# Antibody edits against a Burkholderiales cupin domain protein

The target is the (S)-ureidoglycine aminohydrolase cupin domain-containing protein from Burkholderiales.

Target sequence: MSIQKLESSSVAPTHTLPDWGAVGLPLGEPVCQLRGQKMVLPLNNQPEVGLWECSPGRFRRQVVSAETMHVLSGDAVFTPDGGAPVALCQGDVYFFPANTTGEWEIRSTMRKVYVLFKQD

Starting antibody Fv, numbered sequentially along each chain: VH: EVQLVQSGGDLVQPGGSLRLSCAVSGFDFSNYGMTWVRQAPGRGLEWVSLIENSGFTLYADSVKGRFTISRDNSKNTLYLQMNSLRVEDTAVYYCARLIFDDYSANEFDYWGQGTLVTVSS VL: DIQMTQSPSALSASVGDRVTITCQASQDVKNKFNWYQQKPGKAPKLLIYDANTLHTGVPSRFSGGGSGTDFTFTISSLQPEDIATYYCHQDVFESSTFGQGTKVELK

Computed backbone of the complex, before any changes:
Amino acid sequence: MSIQKLESSSVAPTHTLPDWGAVGLPLGEPVCQLRGQKMVLPLNNQPEVGLWECSPGRFRRQVVSAETMHVLSGDAVFTPDGGAPVALCQGDVYFFPANTTGEWEIRSTMRKVYVLFKQD
Amino acid sequence: EVQLVQSGGDLVQPGGSLRLSCAVSGFDFSNYGMTWVRQAPGRGLEWVSLIENSGFTLYADSVKGRFTISRDNSKNTLYLQMNSLRVEDTAVYYCARLIFDDYSANEFDYWGQGTLVTVSS
Amino acid sequence: DIQMTQSPSALSASVGDRVTITCQASQDVKNKFNWYQQKPGKAPKLLIYDANTLHTGVPSRFSGGGSGTDFTFTISSLQPEDIATYYCHQDVFESSTFGQGTKVELK
Repeated sequence: MSIQKLESSSVAPTHTLPDWGAVGLPLGEPVCQLRGQKMVLPLNNQPEVGLWECSPGRFRRQVVSAETMHVLSGDAVFTPDGGAPVALCQGDVYFFPANTTGEWEIRSTMRKVYVLFKQD
Repeated sequence: EVQLVQSGGDLVQPGGSLRLSCAVSGFDFSNYGMTWVRQAPGRGLEWVSLIENSGFTLYADSVKGRFTISRDNSKNTLYLQMNSLRVEDTAVYYCARLIFDDYSANEFDYWGQGTLVTVSS
Repeated sequence: DIQMTQSPSALSASVGDRVTITCQASQDVKNKFNWYQQKPGKAPKLLIYDANTLHTGVPSRFSGGGSGTDFTFTISSLQPEDIATYYCHQDVFESSTFGQGTKVELK
């Protein structure tokens, strides 16, 4: 297994990131648009590491895996179902437990490095 | 081993009701979404409904208002309550495990064996 | 709704042949695109997700490609156990749509 790299993750222009389309469950307009780049790992499914970028808007989170994320730029609020809002700020690292459901509000285009810890 | 075991299929008359069940094992049911997909005889696949682990639901337009998806995490069982059945609802109904993922397509990775629902006079 | 059109609707091939199936979406689905295999009398089985990523345990003779509106599915060397109907699938925004299927038979 060799060392793998995502080049220029913090500085790559948005238009150079692969287009992932709109979020799956948008909550009105504007509809968040996603871009990102996944690492190509020899084991293919553990863990998933990538770059994720989302334009402003609101949507429901659709991620069953536990996730660690490092916010590189932008800001957002995540409101867990039944819980209090959590502000996400540039430079901080957040851990979302497996099956965290709730709503995103992306206030300015947010870019993060993420790691997904898939369960069987 | 992941298993989805279905039951509840039957012959019913138009306007009737039926409840399908999908009992799961081999994974932590409370942590996953679930979906129903149907296949009319000789036809392709048609998505019917999904339910998130939180209880959030979505329905295809063709069944909205008539079908209700639900789950009982204590029994590891997914349900589809079908009311006001029509001849065009005749199909094999599959349950499947749903992977919610904002980083990729939503995919249906494990499927039940299917159960036949026949709606005819 | 997004319509998914598979081509061909059926094909016959010999063991060892390269098989290619195409799928066209009526609008851009990016990489939110999957392939399923359904053997006669059985439930569908996920083969490929995100257009080109093999699901765990899927043999390497299967592959997928494309993005946006035009997608391909390839079996590099057809085996007898690959006789099935293959479905493309998109899951973008509030709904889910399957192609009409491509039936693969032995010649």

All structures and binding outcomes here are computational predictions, with none measured in the laboratory.

## Heavy CDR-H3 and its neighbours

The first variant combines heavy F56Y and D102M, and the predicted consequence for complex formation is a gain over the starting design. In CDR-H3, Asp102 hydrogen-bonds to the backbone of target Gln62, whereas methionine lies against target Trp52, Phe59 and Val63. These nonpolar surfaces plausibly suit it better than a carboxylate. In CDR-H2, Tyr56 gives up the contacts that phenylalanine makes with target Leu25 and Arg60. The contacts point toward Met102, although neither edit is tested alone. Both are carried forward into the baseline, the best design so far.

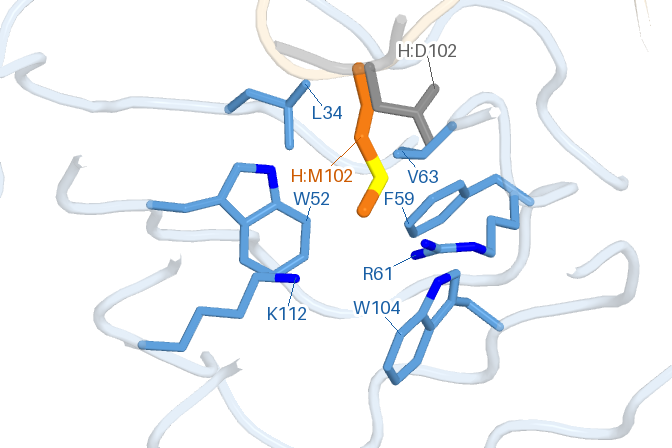
Heavy D102M near target Trp52, Phe59 and Val63, with the old side chain in gray, the new one in orange and target residues in blue. Here and below, any dashes link polar atoms that lie close in one sampled model; the text goes by what most predictions agree on, which may be fewer bonds.

With heavy F100L and light T53H, predicted binding moves in neither direction. Heavy Phe100 rests on target Gly24, Leu25 and Gln62, while leucine only grazes Gln62 and Val64. In CDR-L2, histidine loses the contact of Thr53 with target Asn45. Neither original contact appears essential, and the baseline is unchanged.

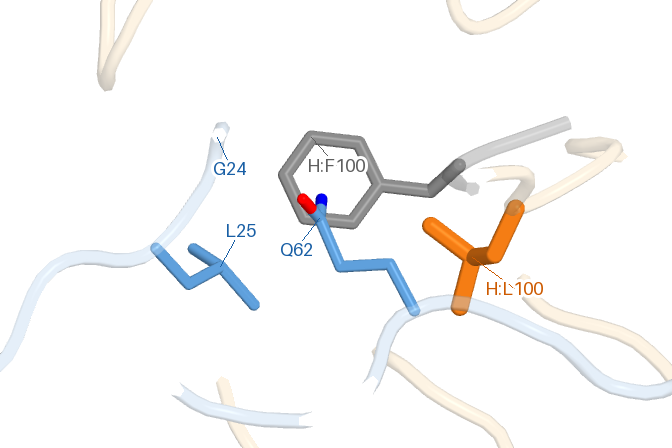
Heavy F100L beside target Gly24, Leu25 and Gln62.

A variant carrying heavy N31P, F100Y, D101A and S104R is predicted to bind far less strongly than the baseline. It cannot be placed reliably on the target, so only the old contacts offer clues. Asn31 in CDR-H1 hydrogen-bonds to target Asn99, and proline would remove that polar side chain while constraining the loop. Asp101 lies against target Val63. Ser104 just reaches target Lys38, where arginine might be repelled. No single edit can be blamed, and all are dropped.

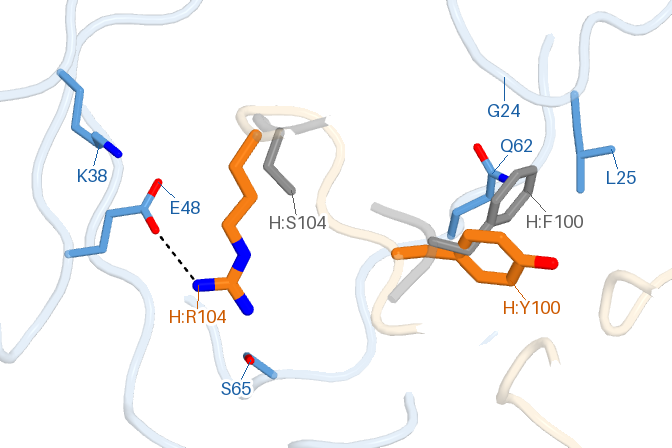
Heavy F100Y and S104R with target Gly24, Leu25, Lys38 and Gln62.

Introduced into the baseline, heavy E52R and D101N compromise the predicted affinity. Position 52 in CDR-H2 only brushes target Leu25 with either side chain, and position 101 stays against target Val63, so the contacts do not explain the loss. Both edits make the binder more positive, which may be unwelcome near target Arg60, the salt-bridge partner of Glu52 in the starting design. Neither is kept.

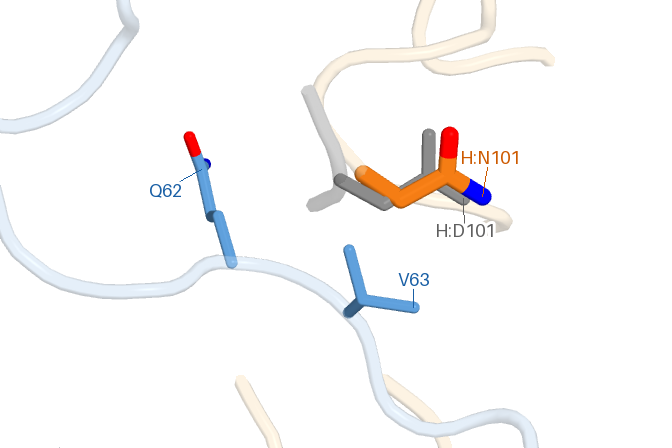
Heavy D101N beside target Gln62 and Val63.

For heavy F100E with Y103K, the predicted consequence is a large gain. Glu100 leaves the Gly24 and Leu25 patch of the target to lie along Arg61 and hydrogen-bond to the backbone of Gln62, a setting that suits an acid. Lys103 contacts target Trp20, abandoning the tyrosine's extensive packing around Trp52, Tyr114 and Leu116 and its hydrogen bonds to Glu67 and Lys112.

The binder also shifts on the target. Heavy Met102 now occupies the surface formed by target Trp52, Tyr114 and Leu116, and heavy Tyr56 reaches target Leu25. The benefit may therefore come from the new arrangement as a whole, and even a well-packed residue such as Tyr103 can be replaceable. Both edits enter the baseline.

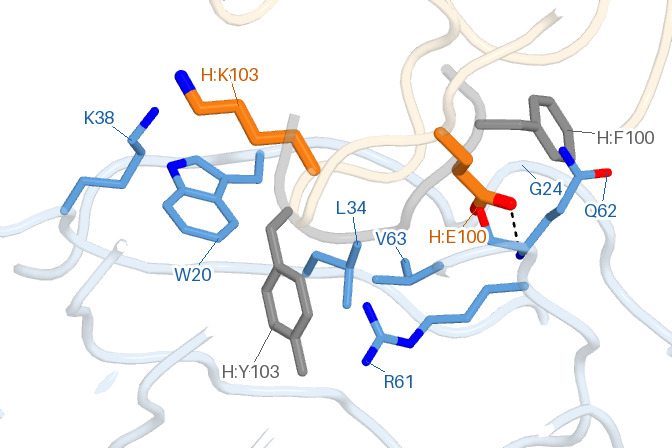
Heavy Y103K and F100E among target Trp20, Lys38, Arg61 and Gln62.

## CDR-H1, CDR-H2 and the surface around target Arg60

Heavy Y32S and N53Y, together with light K32T and H55A, send predicted binding sharply downward. Heavy Ser32 loses the tyrosine's contact with target Val64. Heavy Tyr53 trades a backbone hydrogen bond to target Gln62 for new contacts with Arg61, Val63, Val64 and Thr101, while heavy Glu100 slips off target Arg61. In CDR-L1, threonine lacks the reach of Lys32 and loses its hydrogen bonds to the backbone of target Trp20 and Ala22. Light position 55 has no lasting contact in either form. The new contacts apparently fail to repay these losses, and the baseline stands.

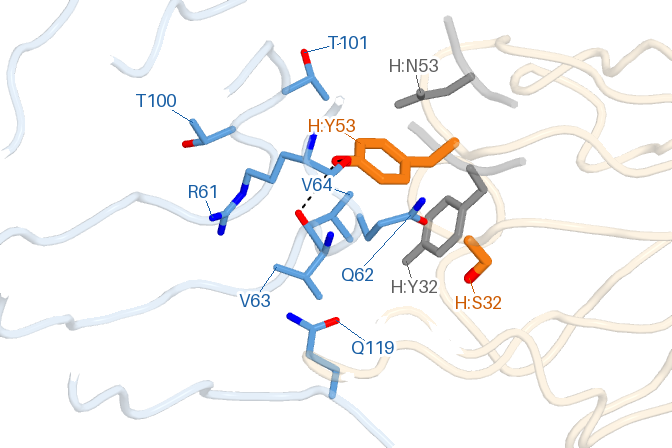
Heavy N53Y and Y32S near target Arg61, Val63, Val64 and Thr101.

The variant with heavy E52D, S54R and M102I and light E94T is predicted to bind more strongly than the baseline. Asp52 forms a salt bridge with target Arg60 that the baseline's glutamate lacks. Arg54 pairs with target Asp81, which may offset its own proximity to the positive Arg60. Ile102 keeps the methionine's contacts with target Trp52 and Tyr114, leaves Arg61 and Leu116, and adds Trp20, a good chemical match for a branched hydrocarbon. Light position 94 makes no persistent contact before or after. Charge pairing and aromatic packing could each contribute, and all four edits are retained.

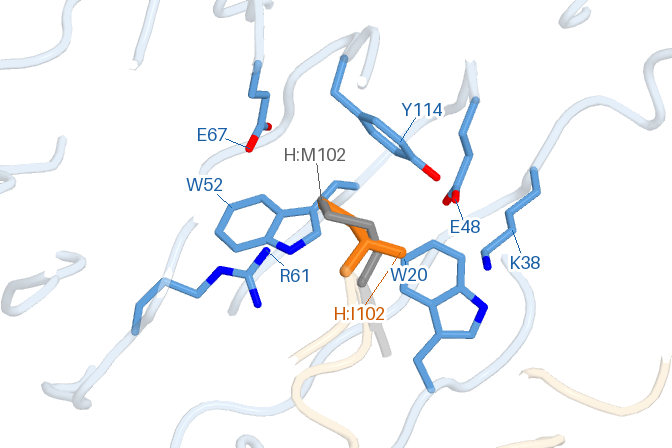
Heavy M102I beside target Trp20, Trp52 and Tyr114.

Heavy N31H and S104A severely compromise the predicted affinity. Asn31 lies against target Asn99 and hydrogen-bonds through its backbone to target Gln62, whereas histidine keeps only a faint contact with Asn99. Nearby, heavy Asn53 loses target Thr101 and heavy Arg54 loses its packing against target Asp81. Alanine at 104 meets target Val23 just as serine does, so any cost of removing the hydroxyl is not apparent at the interface. Loosening of CDR-H1 and CDR-H2 may explain the result, though either edit could cause it. Both are discarded.

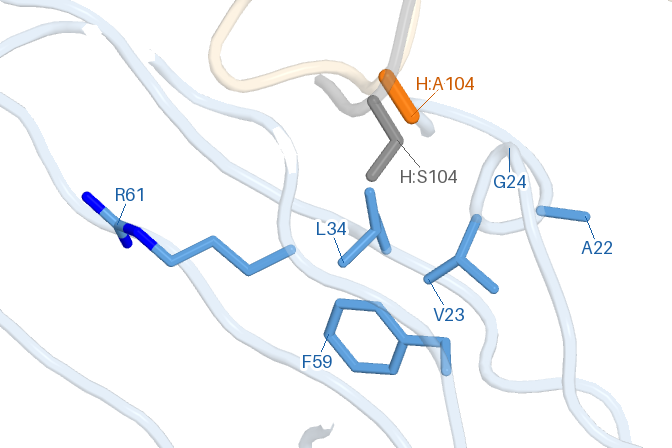
Heavy S104A near target Ala22, Val23 and Gly24.

Heavy N53A with Y56I brings a large predicted loss in complex formation. The Asn53 amide can both donate and accept hydrogen bonds, and in the baseline it links target Arg60, Asp81 and Thr101. Alanine keeps none of these. Tyr56 spans target Leu25, Leu27 and Arg60, while the smaller isoleucine reaches only Arg60. Removing a polar network and a broad packing surface together probably accounts for the decline, and the baseline remains.

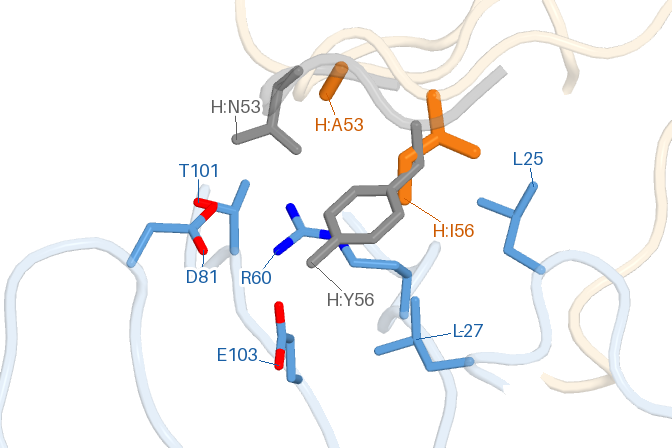
Heavy Y56I and N53A with target Leu25, Leu27, Arg60, Asp81 and Thr101.

## The light chain and the heavy-chain surface facing target Gln62

With heavy Y32L and light D50K, predicted binding falls steeply, and no dependable complex emerges. In the baseline, heavy Tyr32 hydrogen-bonds to target Asn99, which a leucine side chain cannot do. Light Asp50 in CDR-L2 forms a salt bridge with target Lys38, and lysine would turn that attraction into repulsion. The charge reversal is a plausible cause, but it is not isolated. Neither edit is adopted.

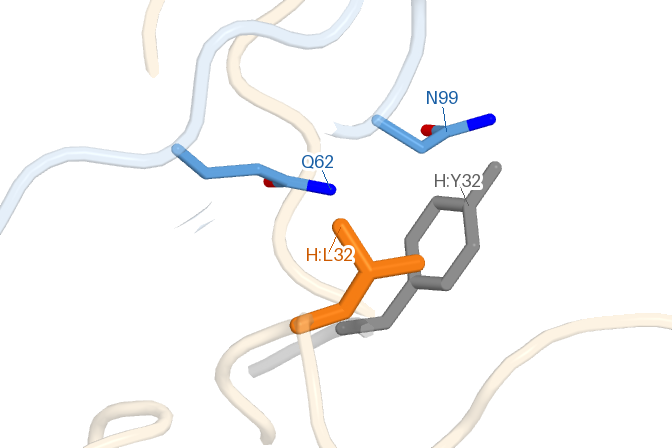
Heavy Y32L near target Gln62 and Asn99, with the variant laid onto the baseline's pose.

The variant with heavy L98S, I99H, E100W and D101W is expected to bind far less strongly than the baseline. It too lacks a trustworthy placement. The edits rewrite a stretch of CDR-H3 in which Leu98 skims target Gln62, Ile99 meets target Val64, Glu100 forms a salt bridge with target Arg61, and the Asp101 backbone bonds to the same arginine. Adjacent tryptophans remove the negative charge and may be too bulky for this arrangement. The baseline is kept.

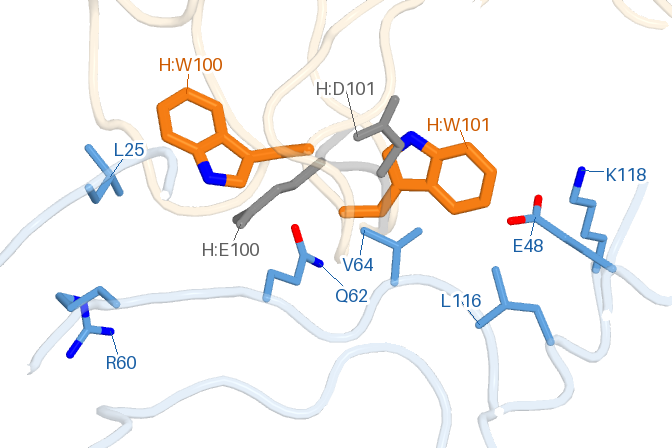
Heavy E100W and D101W near target Arg60, Gln62 and Val64.

Heavy N31H, G33L and L98A, combined with light Y49L, improve the predicted affinity. His31 here preserves the backbone bond to target Gln62 and the contact with Asn99, and extends to Thr101. Leu33 packs against target Gln62, where glycine has no side chain to offer. Ala98 remains marginal to the interface, though its smaller size might make room for Leu33. Light Leu49, in the framework, gives up a hydrogen bond to target Lys118, while heavy Tyr56 gains contact with target Pro26.

N31H thus appears in both a large predicted loss and a gain. Either its effect depends on its neighbours, or S104A is responsible for the earlier decline. All four edits join the baseline.

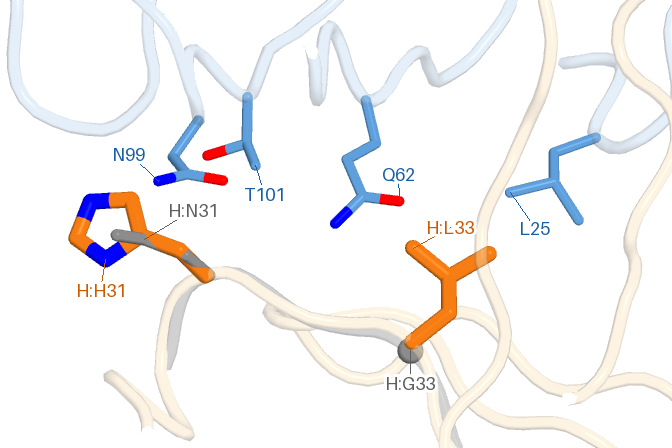
Heavy N31H and G33L beside target Gln62, Asn99 and Thr101.

For heavy Y32A with light V92Y, the predicted consequence is little or no difference. Heavy Ala32 surrenders the tyrosine's contacts with target Val64 and Asn99. In CDR-L3, Tyr92 reaches target Gly21 and hydrogen-bonds to the backbone of Ala22, where valine makes no regular contact. The effects may cancel, or both may be small. Heavy Tyr32 is evidently replaceable in this setting, which cautions against blaming it alone for earlier losses. The baseline does not change.

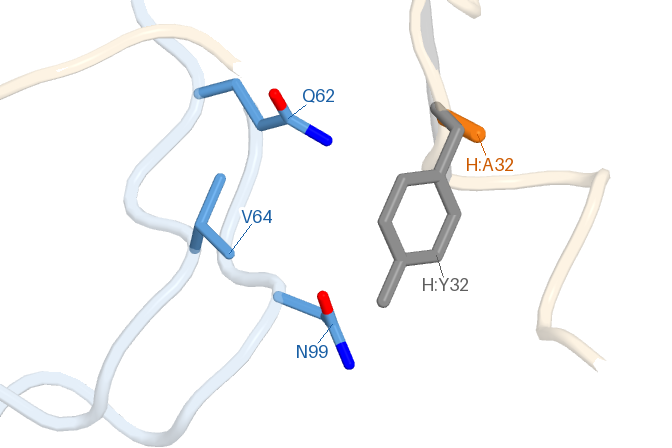
Heavy Y32A near target Gln62, Val64 and Asn99.

Heavy N53L and light D50H drive predicted binding far downward. Leucine is close to asparagine in size and still touches target Thr101, but it cannot form the hydrogen bonds to Arg60, Asp81 and Thr101. Light His50, probably mostly uncharged, loses the salt bridge to target Lys38. Both positions seem to need specific polar chemistry, although their separate contributions remain unknown. The edits are set aside.

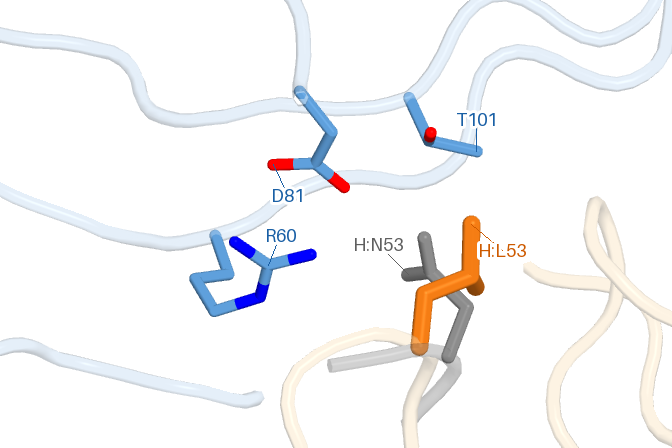
Heavy N53L beside target Arg60, Asp81 and Thr101.

## The interface as a whole

The best design carries heavy N31H, G33L, E52D, S54R, F56Y, L98A, F100E, D102I and Y103K, with light Y49L and E94T. It is predicted to bind far better than the starting design, and its interface is modelled with confidence.

Final sequence: VH: EVQLVQSGGDLVQPGGSLRLSCAVSGFDFSHYLMTWVRQAPGRGLEWVSLIDNRGYTLYADSVKGRFTISRDNSKNTLYLQMNSLRVEDTAVYYCARAIEDIKSANEFDYWGQGTLVTVSS VL: DIQMTQSPSALSASVGDRVTITCQASQDVKNKFNWYQQKPGKAPKLLILDANTLHTGVPSRFSGGGSGTDFTFTISSLQPEDIATYYCHQDVFTSSTFGQGTKVELK

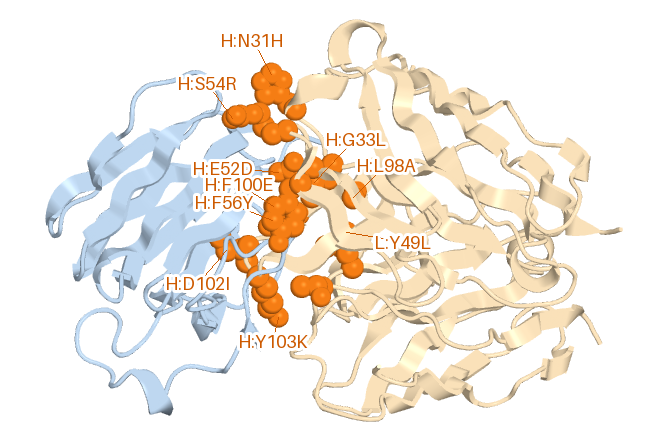
The whole final complex, with the target in pale blue, the binder in pale orange and side chains that differ from the start as orange spheres.

Because edits always arrive in groups, the preferences of individual positions are inferences. In CDR-H3, the predictions favor an acid at heavy 100 facing target Arg61 and an aliphatic residue at heavy 102 against target Trp20, Trp52 and Tyr114, with lysine at heavy 103 beside Trp20. In CDR-H2, they favor Asp52 and Arg54 opposite target Arg60 and Asp81, a small amide at 53 linking those residues with Thr101, and an aromatic ring at 56 across target Leu25 to Leu27. Heavy His31 and Leu33 fit together around target Gln62. The light chain contributes an acid at 50 for target Lys38, along with long, basic side chains at 30 and 32 for target Asp19 and the adjoining backbone.

The predictions argue against reversing the charge at heavy 52 or light 50, or crowding heavy 100 and 101 with tryptophans. Every variant that replaces heavy Asn53, Asp101 or Ser104, or light Asp50, is predicted to bind less well, so these residues are best preserved.